# A nanobody against the UPF0473 protein AOC36_06010

This site asks a binder to cover exposed hydrophobic side chains, pair with the backbone at a strand edge, and accommodate the acidic residues around both. The target is the UPF0473 protein AOC36_06010 from the Terrabacteria group, possibly a single domain of it, and the binder is a nanobody. All structures and outcomes here come from prediction, and none has been measured in an assay.

Target sequence: MDETTMIVIDNEGNEVTMEILFTFKDDNYGKEYVLYINPEDEDGEVYVSSYTEEGELLDITDEQEWDMIEEVFNAFILKHDEDLVH

Starting nanobody: QVQLQESGGGLVQAGSSLRLACAATGSISNIKIMGWYRQAPGKQRGMVAIIGDDGKTKYADSVKGRFTISRDNAKNTVYLQMNSLKPEDTATYYCHAYSTGRVGNKISIEDYWGQGTQVTVSS

Predicted structure:
Amino acid sequence: MDETTMIVIDNEGNEVTMEILFTFKDDNYGKEYVLYINPEDEDGEVYVSSYTEEGELLDITDEQEWDMIEEVFNAFILKHDEDLVH
Amino acid sequence: QVQLQESGGGLVQAGSSLRLACAATGSISNIKIMGWYRQAPGKQRGMVAIIGDDGKTKYADSVKGRFTISRDNAKNTVYLQMNSLKPEDTATYYCHAYSTGRVGNKISIEDYWGQGTQVTVSS
């Protein structure tokens, strides 16, 4: 993804514009991932999904996959401290 | 709640050294990044040095080669060794800690700030 935002459909069917923090590809899992936030939320929660070439967002259910993603996210924080520090 | 306690600030002459320490207490289970930011009067708060729990570091260009950050993960304490201090280093130095956790399919993040410690470098 080259965009800084994307549209997500919530549980009520509403379109929600989300801000993309970053995307990455992992060769071991052969998947691409997007980490994004709801700019309207003050919770400090970062959404995590894999996505297909068609743009479908999929949940992460494998614990090792999650561990890898968290390591990538921590490296992102260290590199982009000014974007995430309040 | 996390509390950050800074120590080690003071008034020193140019060319001197100081060592700042910051201890984190409270609900500290997932602190991943700790570091130091500084703010001089009339300027925006800026990063000085940060360190991850894996020991990786990042420094502002203005302090590279003079300042060294280190971390004791067992004590959740971060140190800033400040050598060859310059009047331009005069600022309030703030400790910062960044924690993460997992909630469902989301990463939760929290950041915490100390009250700040004054460093004044006279010529």
């Amino acid at each position: 993804m080259d965009e800084t935002t994307m549209i997500v459909i919530d549980n009520e069917g509403n379109e929600v514009t989300m801000e993309i923090l970053f995307t990455f590809k992992d060769d071991n899992y052969g998947k691409e991932y997007v980490l994004y936030i709801n700019p309207e939320d003050e919770d400090g929660e970062v959404y995590v999904s894999s996505y297909t070439e068609e743009g479908e967002l999929l949940d992460i259910t494998d614990e090792q996959e999650w561990d890898m993603i968290e390591e990538v996210f921590n490296a992102f924080i260290l590199k982009h401290d000014e974007d995430l520090v309040h | 709640q996390v509390q950050l306690q800074e120590s080690g600030g003071g008034l020193v002459q140019a060319g001197s050294s100081l060592r700042l320490a910051c201890a984190a207490t409270g609900s500290i289970s997932n602190i991943k990044i700790m570091g130091w930011y500084r703010q001089a009067p009339g300027k925006q708060r800026g990063m000085v040095a940060i360190i991850g729990d894996d020991g990786k570091t990042k420094y502002a260009d203005s302090v590279k080669g003079r300042f060294t950050i280190s971390r004791d993960n067992a004590k959740n304490t971060v140190y800033l060794q400040m050598n060859s201090l310059k009047p331009e280093d005069t600022a309030t130095y703030y400790c910062h800690a960044y924690s993460t956790g997992r909630v469902g399919n989301k990463i939760s993040i929290e950041d915490y700030w100390g009250q700040g410690t004054q460093v004044t470098v006279s010529s």

Numbering runs sequentially along each chain and follows no antibody scheme. Initially, the nanobody's CDR3 lies along the target's Gly44 to Val48, while CDR1, CDR2 and the framework cover the target's helix around Ile77 and its C-terminal tail. Each variant is built on the incumbent, the best design so far, and compared with it.

## The strand edge and the neighbouring helix

Mutating asparagine 105 to tryptophan in CDR3 weakens predicted binding. The asparagine pairs its backbone with the target's Val48, hydrogen bonds to Asp59 and rests against Trp66. The variant cannot be placed reliably, perhaps because a bulky indole suits this partly polar spot poorly.

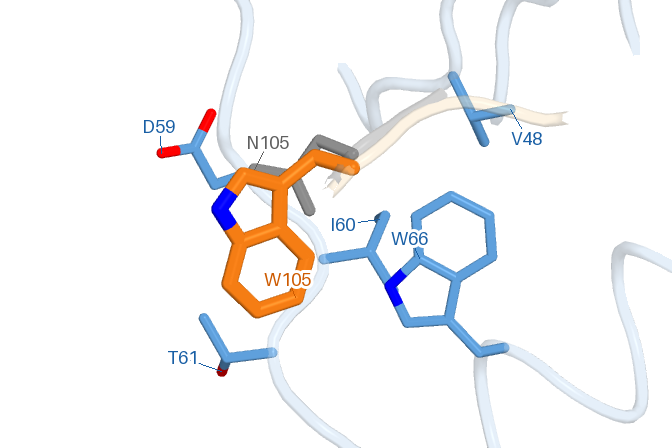
Asparagine 105 to tryptophan near the target's Val48, Asp59 and Trp66, with the old side chain gray, the new one orange and target residues blue. Dashes in these pictures mark polar contacts in a single prediction; the text counts only contacts that most of the models share.

The next variant combines isoleucine 33 to leucine in CDR1 with threonine 100 to valine, lysine 106 to arginine and serine 108 to glycine in CDR3. Predicted binding is weaker. Leu33 keeps the contacts with the target's Ile77 and Leu78, and Val100 settles against Phe73. However, Arg106 lacks the lysine's salt bridge to the target's Glu45, and the binder's Asn105 loses its hydrogen bonds to Val48 and Asp59. A loosened strand pairing may be the cost, though no single mutation can be blamed.

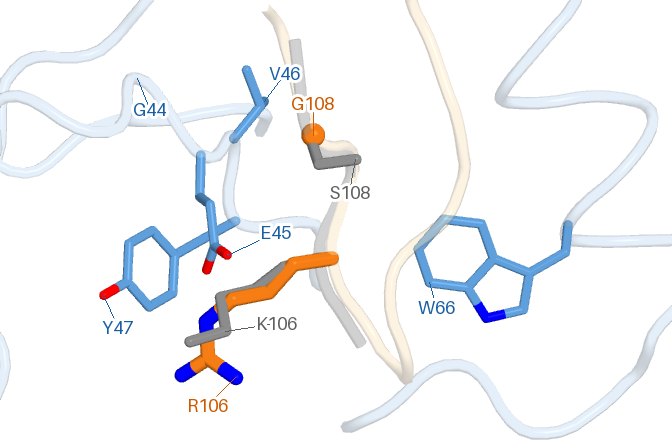
Lysine 106 to arginine and serine 108 to glycine beside the target's Gly44, Glu45 and Tyr47.

With tyrosine 98 to leucine in CDR3, predicted binding is stronger. The tyrosine leans on the target's Ile77, whereas the leucine only grazes Ile77, Leu84 and Val85. These contacts do not explain the gain, although a side chain without a hydroxyl may suit such nonpolar surroundings. Leu98 is carried forward.

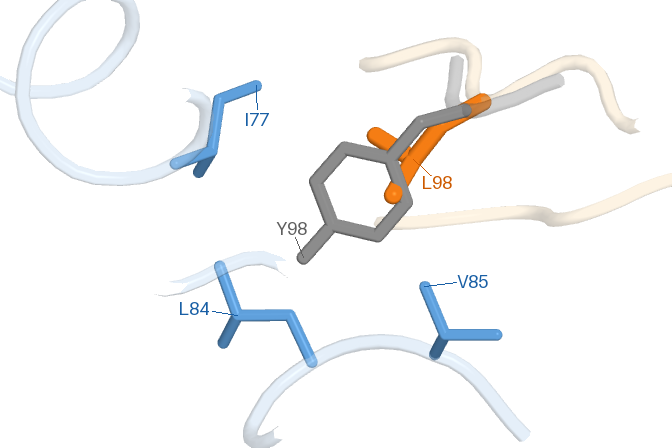
Tyrosine 98 to leucine beside the target's Ile77, Leu84 and Val85.

## CDR3 around Trp66 and Phe73

Isoleucine 51 to methionine in CDR2, together with asparagine 105 to arginine, isoleucine 107 to threonine and aspartate 111 to alanine in CDR3, gives far weaker predicted binding. No dependable complex emerges. In the incumbent, Ile107 nestles among the target's Val48, Trp66 and Phe73, where a smaller, polar threonine is plausibly a poor fit. The hydrogen-bonding side chains at binder positions 105 and 111 change too, so the cause remains open.

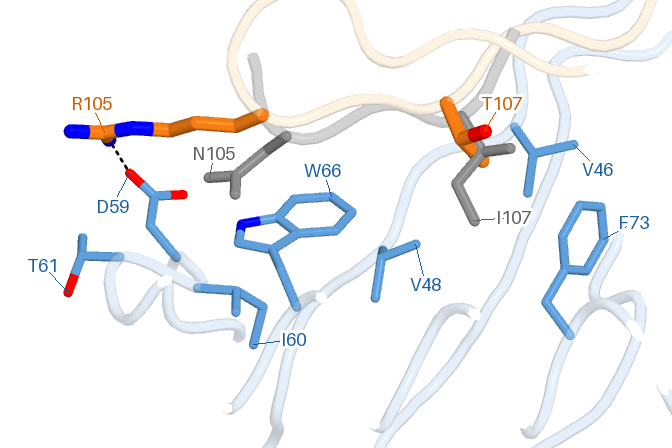
Isoleucine 107 to threonine and asparagine 105 to arginine near the target's Val48, Asp59, Trp66 and Phe73.

Another variant carries glycine 52 to alanine in CDR2, plus histidine 96 to asparagine, asparagine 105 to glutamate and isoleucine 107 to valine in CDR3. Binding is predicted to be much weaker. Glu105 gives up the asparagine's hydrogen bonds and puts a negative charge beside the target's Asp59, a likely source of repulsion. Ala52 gains contact with the target's Leu78, but Asn96 largely loses Val85 and Val107 no longer reaches Trp66.

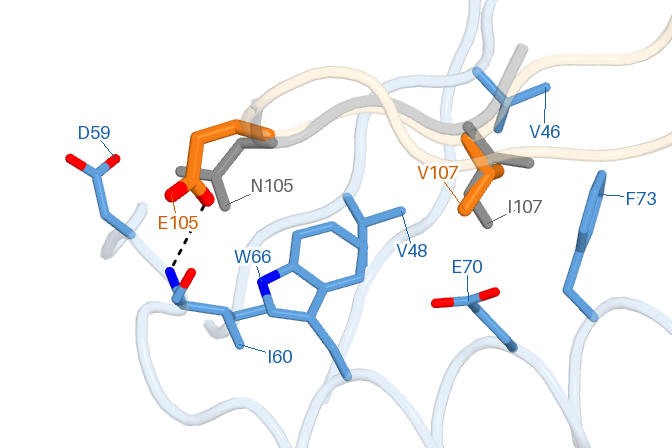
Isoleucine 107 to valine and asparagine 105 to glutamate near the target's Val48, Asp59, Trp66 and Phe73.

Changing lysine 58 to proline in CDR2, along with arginine 102 to leucine, serine 108 to glycine and isoleucine 109 to methionine in CDR3, weakens predicted binding sharply. The binding mode becomes uncertain. The lysine's salt bridges to the target's Asp81 and Glu82 cannot survive, nor can the arginine's to Glu63. Proline and glycine may also disturb the binder's backbone.

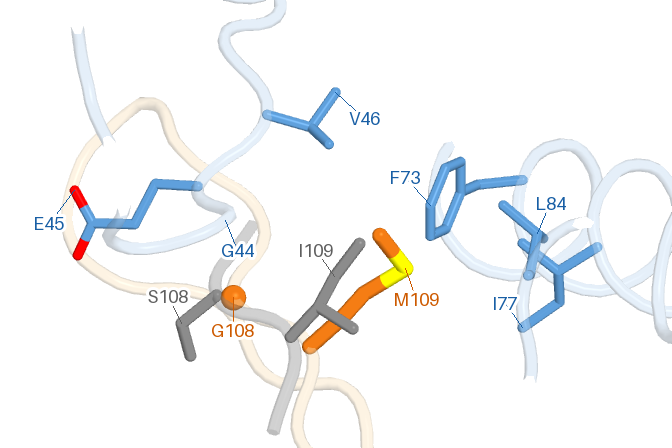
Isoleucine 109 to methionine and serine 108 to glycine near the target's Gly44, Val46 and Phe73.

On its own, arginine 102 to valine leaves predicted binding weaker. Valine stays against the target's Trp66 and reaches Glu70, but the salt bridge to Glu63 is gone. In this background, the extra packing apparently does not repay the lost charge pair.

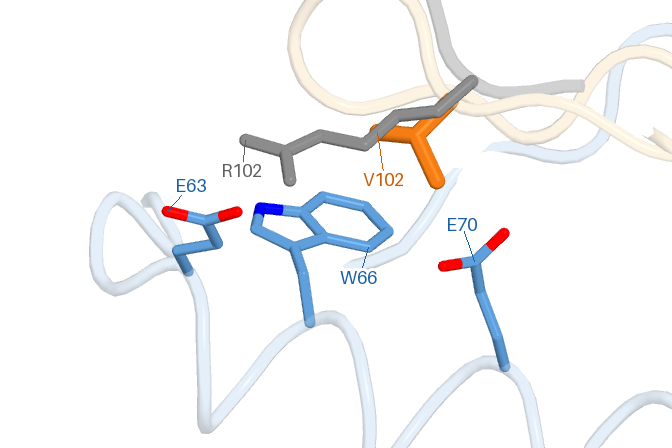
Arginine 102 to valine beside the target's Glu63, Trp66 and Glu70.

## The helical face and the C-terminal tail

When isoleucine 33 to leucine and lysine 58 to histidine join threonine 100 to leucine and arginine 102 to leucine, predicted binding is far weaker. The model finds no convincing arrangement. Two positive charges that meet target acids are replaced, and a larger side chain arrives at binder position 100, where threonine just skims the target's Phe73, Asn74 and Ile77. Either lost charge or crowding could contribute.

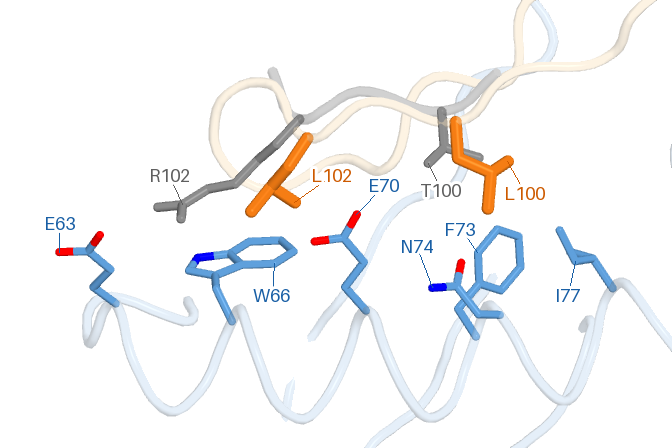
Threonine 100 to leucine and arginine 102 to leucine near the target's Glu63, Trp66, Phe73 and Asn74.

Pairing lysine 58 to methionine with isoleucine 109 to valine leaves predicted binding essentially unchanged, so the incumbent stays. Met58 trades the lysine's salt bridges, and its hydrogen bond to the target's Lys79 backbone, for packing against Leu78 and Lys79. Val109 loses the target's Val46 but retains Phe73 and the backbone bond to Gly44. The binder's framework also picks up contacts with the target's Glu82, which may compensate.

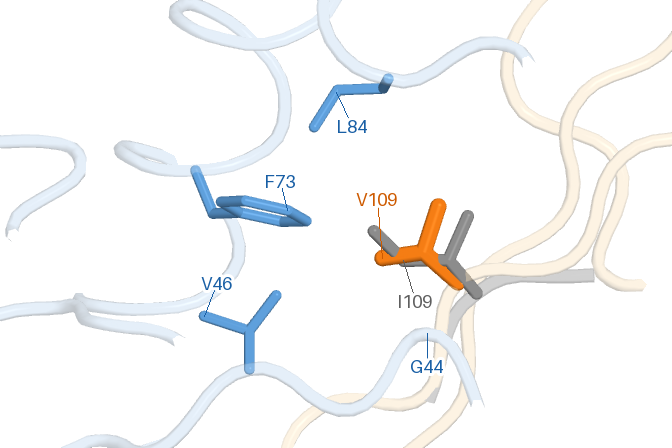
Isoleucine 109 to valine near the target's Gly44, Val46 and Phe73.

The combination of isoleucine 33 to proline, threonine 100 to leucine, arginine 102 to glycine and isoleucine 109 to phenylalanine is predicted to bind much more weakly. Its placement is unresolved. Proline could distort CDR1 where it meets the target's Ile77 and Leu78, glycine removes the bridge to Glu63, and phenylalanine may be too large for the space by Val46 and Phe73.

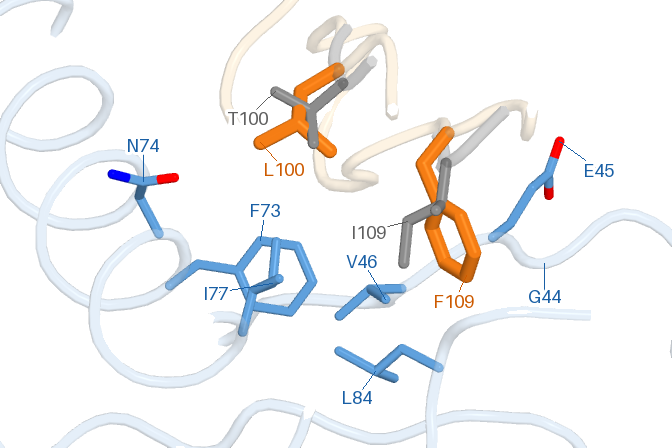
Isoleucine 109 to phenylalanine and threonine 100 to leucine near the target's Val46, Phe73 and Ile77.

Aspartate 111 to threonine, near the end of CDR3, strengthens predicted binding. The aspartate hydrogen bonds to the backbone of the target's His86, while threonine lies against Val85 instead. The binder's Tyr37 and Met47 now meet the target's Glu82, and its His96 hydrogen bonds to Asp81 as Lys58 loses that partner. Removing a negative charge near this acidic tail plausibly helps. Thr111 joins the incumbent.

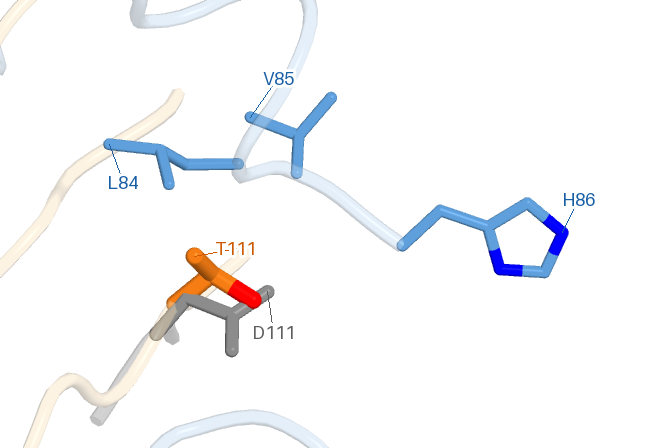
Aspartate 111 to threonine beside the target's Leu84, Val85 and His86.

After isoleucine 33 to tryptophan in CDR1 and glycine 104 to phenylalanine in CDR3, predicted binding is far weaker. The model cannot settle on a complex. Ile33 already fits against the target's Ile77 and Leu78, and Gly104 sits at the fringe of Trp66, so either large ring might crowd the interface.

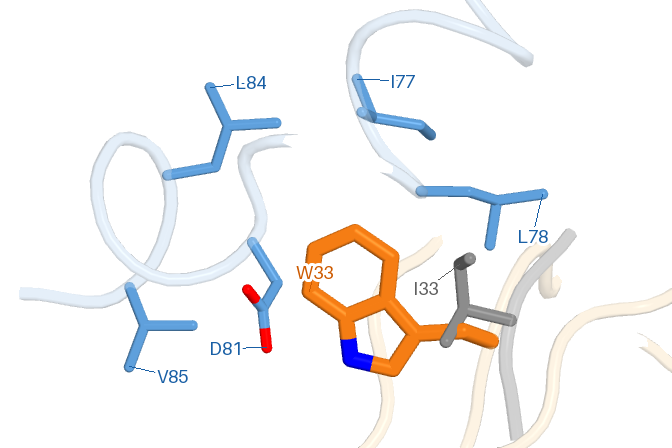
Isoleucine 33 to tryptophan near the target's Ile77, Leu78 and Asp81.

## The aromatic patch and its rim

Taken alone, isoleucine 107 to valine makes little difference to predicted binding and is not retained. Valine loses the target's Val48 but keeps Trp66, Phe73 and the backbone bond to Val46, although the binder's Ile109 drops its bond to Gly44. A slightly smaller hydrophobe seems adequate, which suggests that this mutation alone did not cause the large loss in the variant containing Glu105.

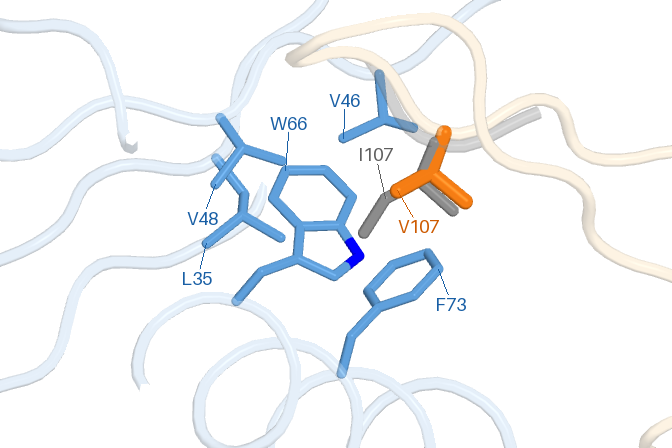
Isoleucine 107 to valine among the target's Val46, Val48, Trp66 and Phe73.

Threonine 100 to serine with glycine 101 to arginine, both in CDR3, yields stronger predicted binding. Ser100 only brushes the target's Phe73, much as threonine did, and position 101 has no persistent contact before or after. The target's Glu45 exchanges a salt bridge with the binder's Lys106 for a hydrogen bond with Ser108. The contacts offer no clear explanation, though added positive charge may suit an acidic target. Both mutations are kept.

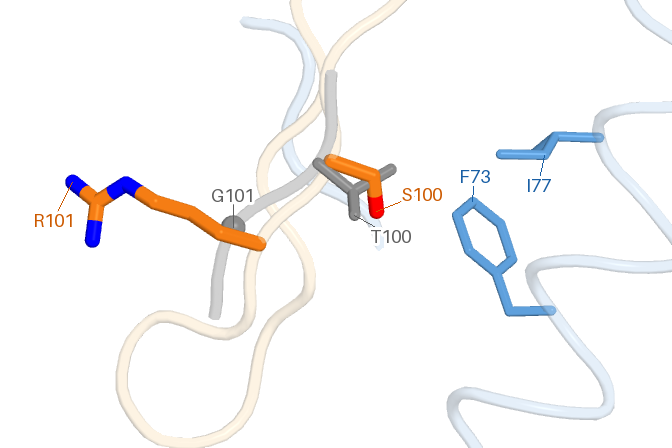
Threonine 100 to serine and glycine 101 to arginine, with the target's Phe73 and Ile77.

For isoleucine 107 to aspartate, predicted binding is drastically weaker. The model no longer docks the nanobody with any certainty. Keeping the original arrangement would bury a carboxylate among the target's Val48, Trp66 and Phe73, presumably at a heavy cost in lost hydration.

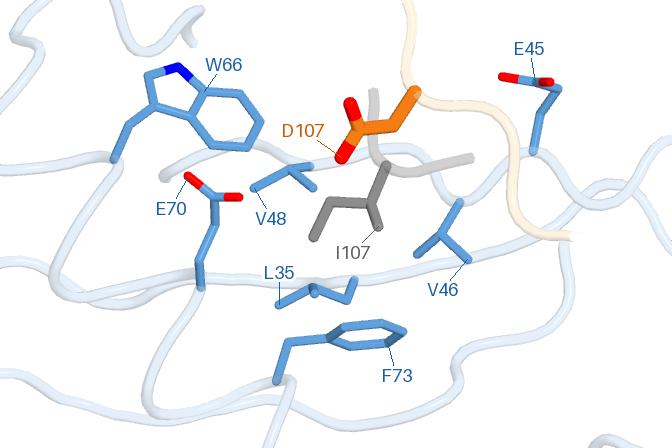
Isoleucine 107 to aspartate, overlaid on the earlier design's pose, near the target's Val48, Trp66 and Phe73.

Leucine 98 to phenylalanine, arginine 102 to valine, isoleucine 109 to valine and threonine 111 to asparagine, all in CDR3, together make predicted binding stronger. Where leucine met the target's Leu84, Phe98 spans Phe73, Ile77 and Leu84. Asn111 swaps contact with the target's Val85 for a hydrogen bond to the Leu84 backbone, and Val109 preserves the isoleucine's contacts. Val102 again forfeits the bridge to the target's Glu63, but the binder's Lys32 gains one with Glu70. Since Val102 was unfavorable alone, the other mutations may offset it or change its setting. This variant becomes the incumbent.

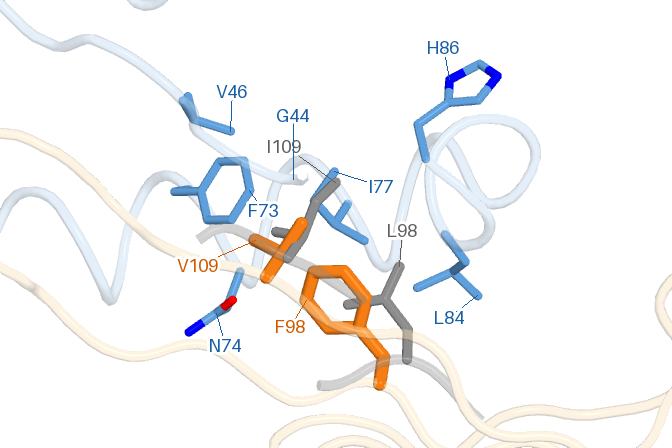
Isoleucine 109 to valine and leucine 98 to phenylalanine near the target's Gly44, Phe73, Ile77 and Leu84.

## What the target asks of a binder

That variant is the best overall, with a confidently modelled interface and far stronger predicted binding than the start. It carries Phe98, Ser100, Arg101, Val102, Val109 and Asn111.

Final nanobody: QVQLQESGGGLVQAGSSLRLACAATGSISNIKIMGWYRQAPGKQRGMVAIIGDDGKTKYADSVKGRFTISRDNAKNTVYLQMNSLKPEDTATYYCHAFSSRVVGNKISVENYWGQGTQVTVSS

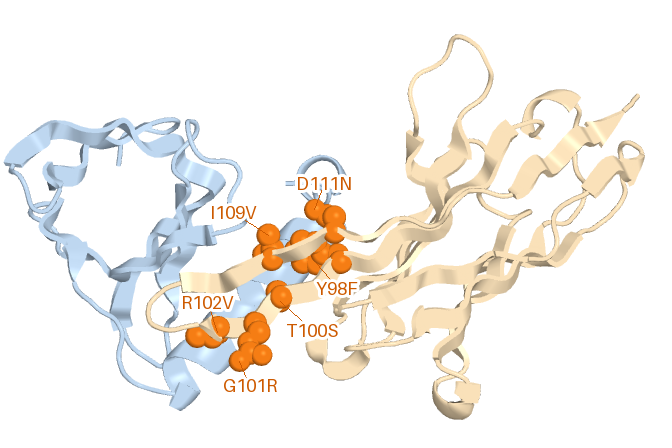
The final complex, with the target pale blue, the binder pale orange and side chains that differ from the start as orange spheres.

The predictions favor a CDR3 that pairs with the target's Val46 and Gly44 backbone through binder positions 107 and 109, using isoleucine or valine to cover Phe73. They also favor a nonpolar residue at binder position 98, which joins Ile33 and Ile50 over the target's Ile77, Leu78 and Leu84.

At the rim, the preferred design has a small Ser100, ultimately hydrogen bonded to the target's Glu70 and Asn74, and a neutral polar residue at 111. Its Lys32 and Lys58 meet target acids, though Lys58 appears replaceable.

The predictions argue against aspartate at binder position 107, tryptophan at 105, and trading Arg102 for valine in isolation. Acid at 105, prolines at 33 or 58, and large rings at 33, 104 or 109 also look unfavorable, but that evidence comes only from combined mutations.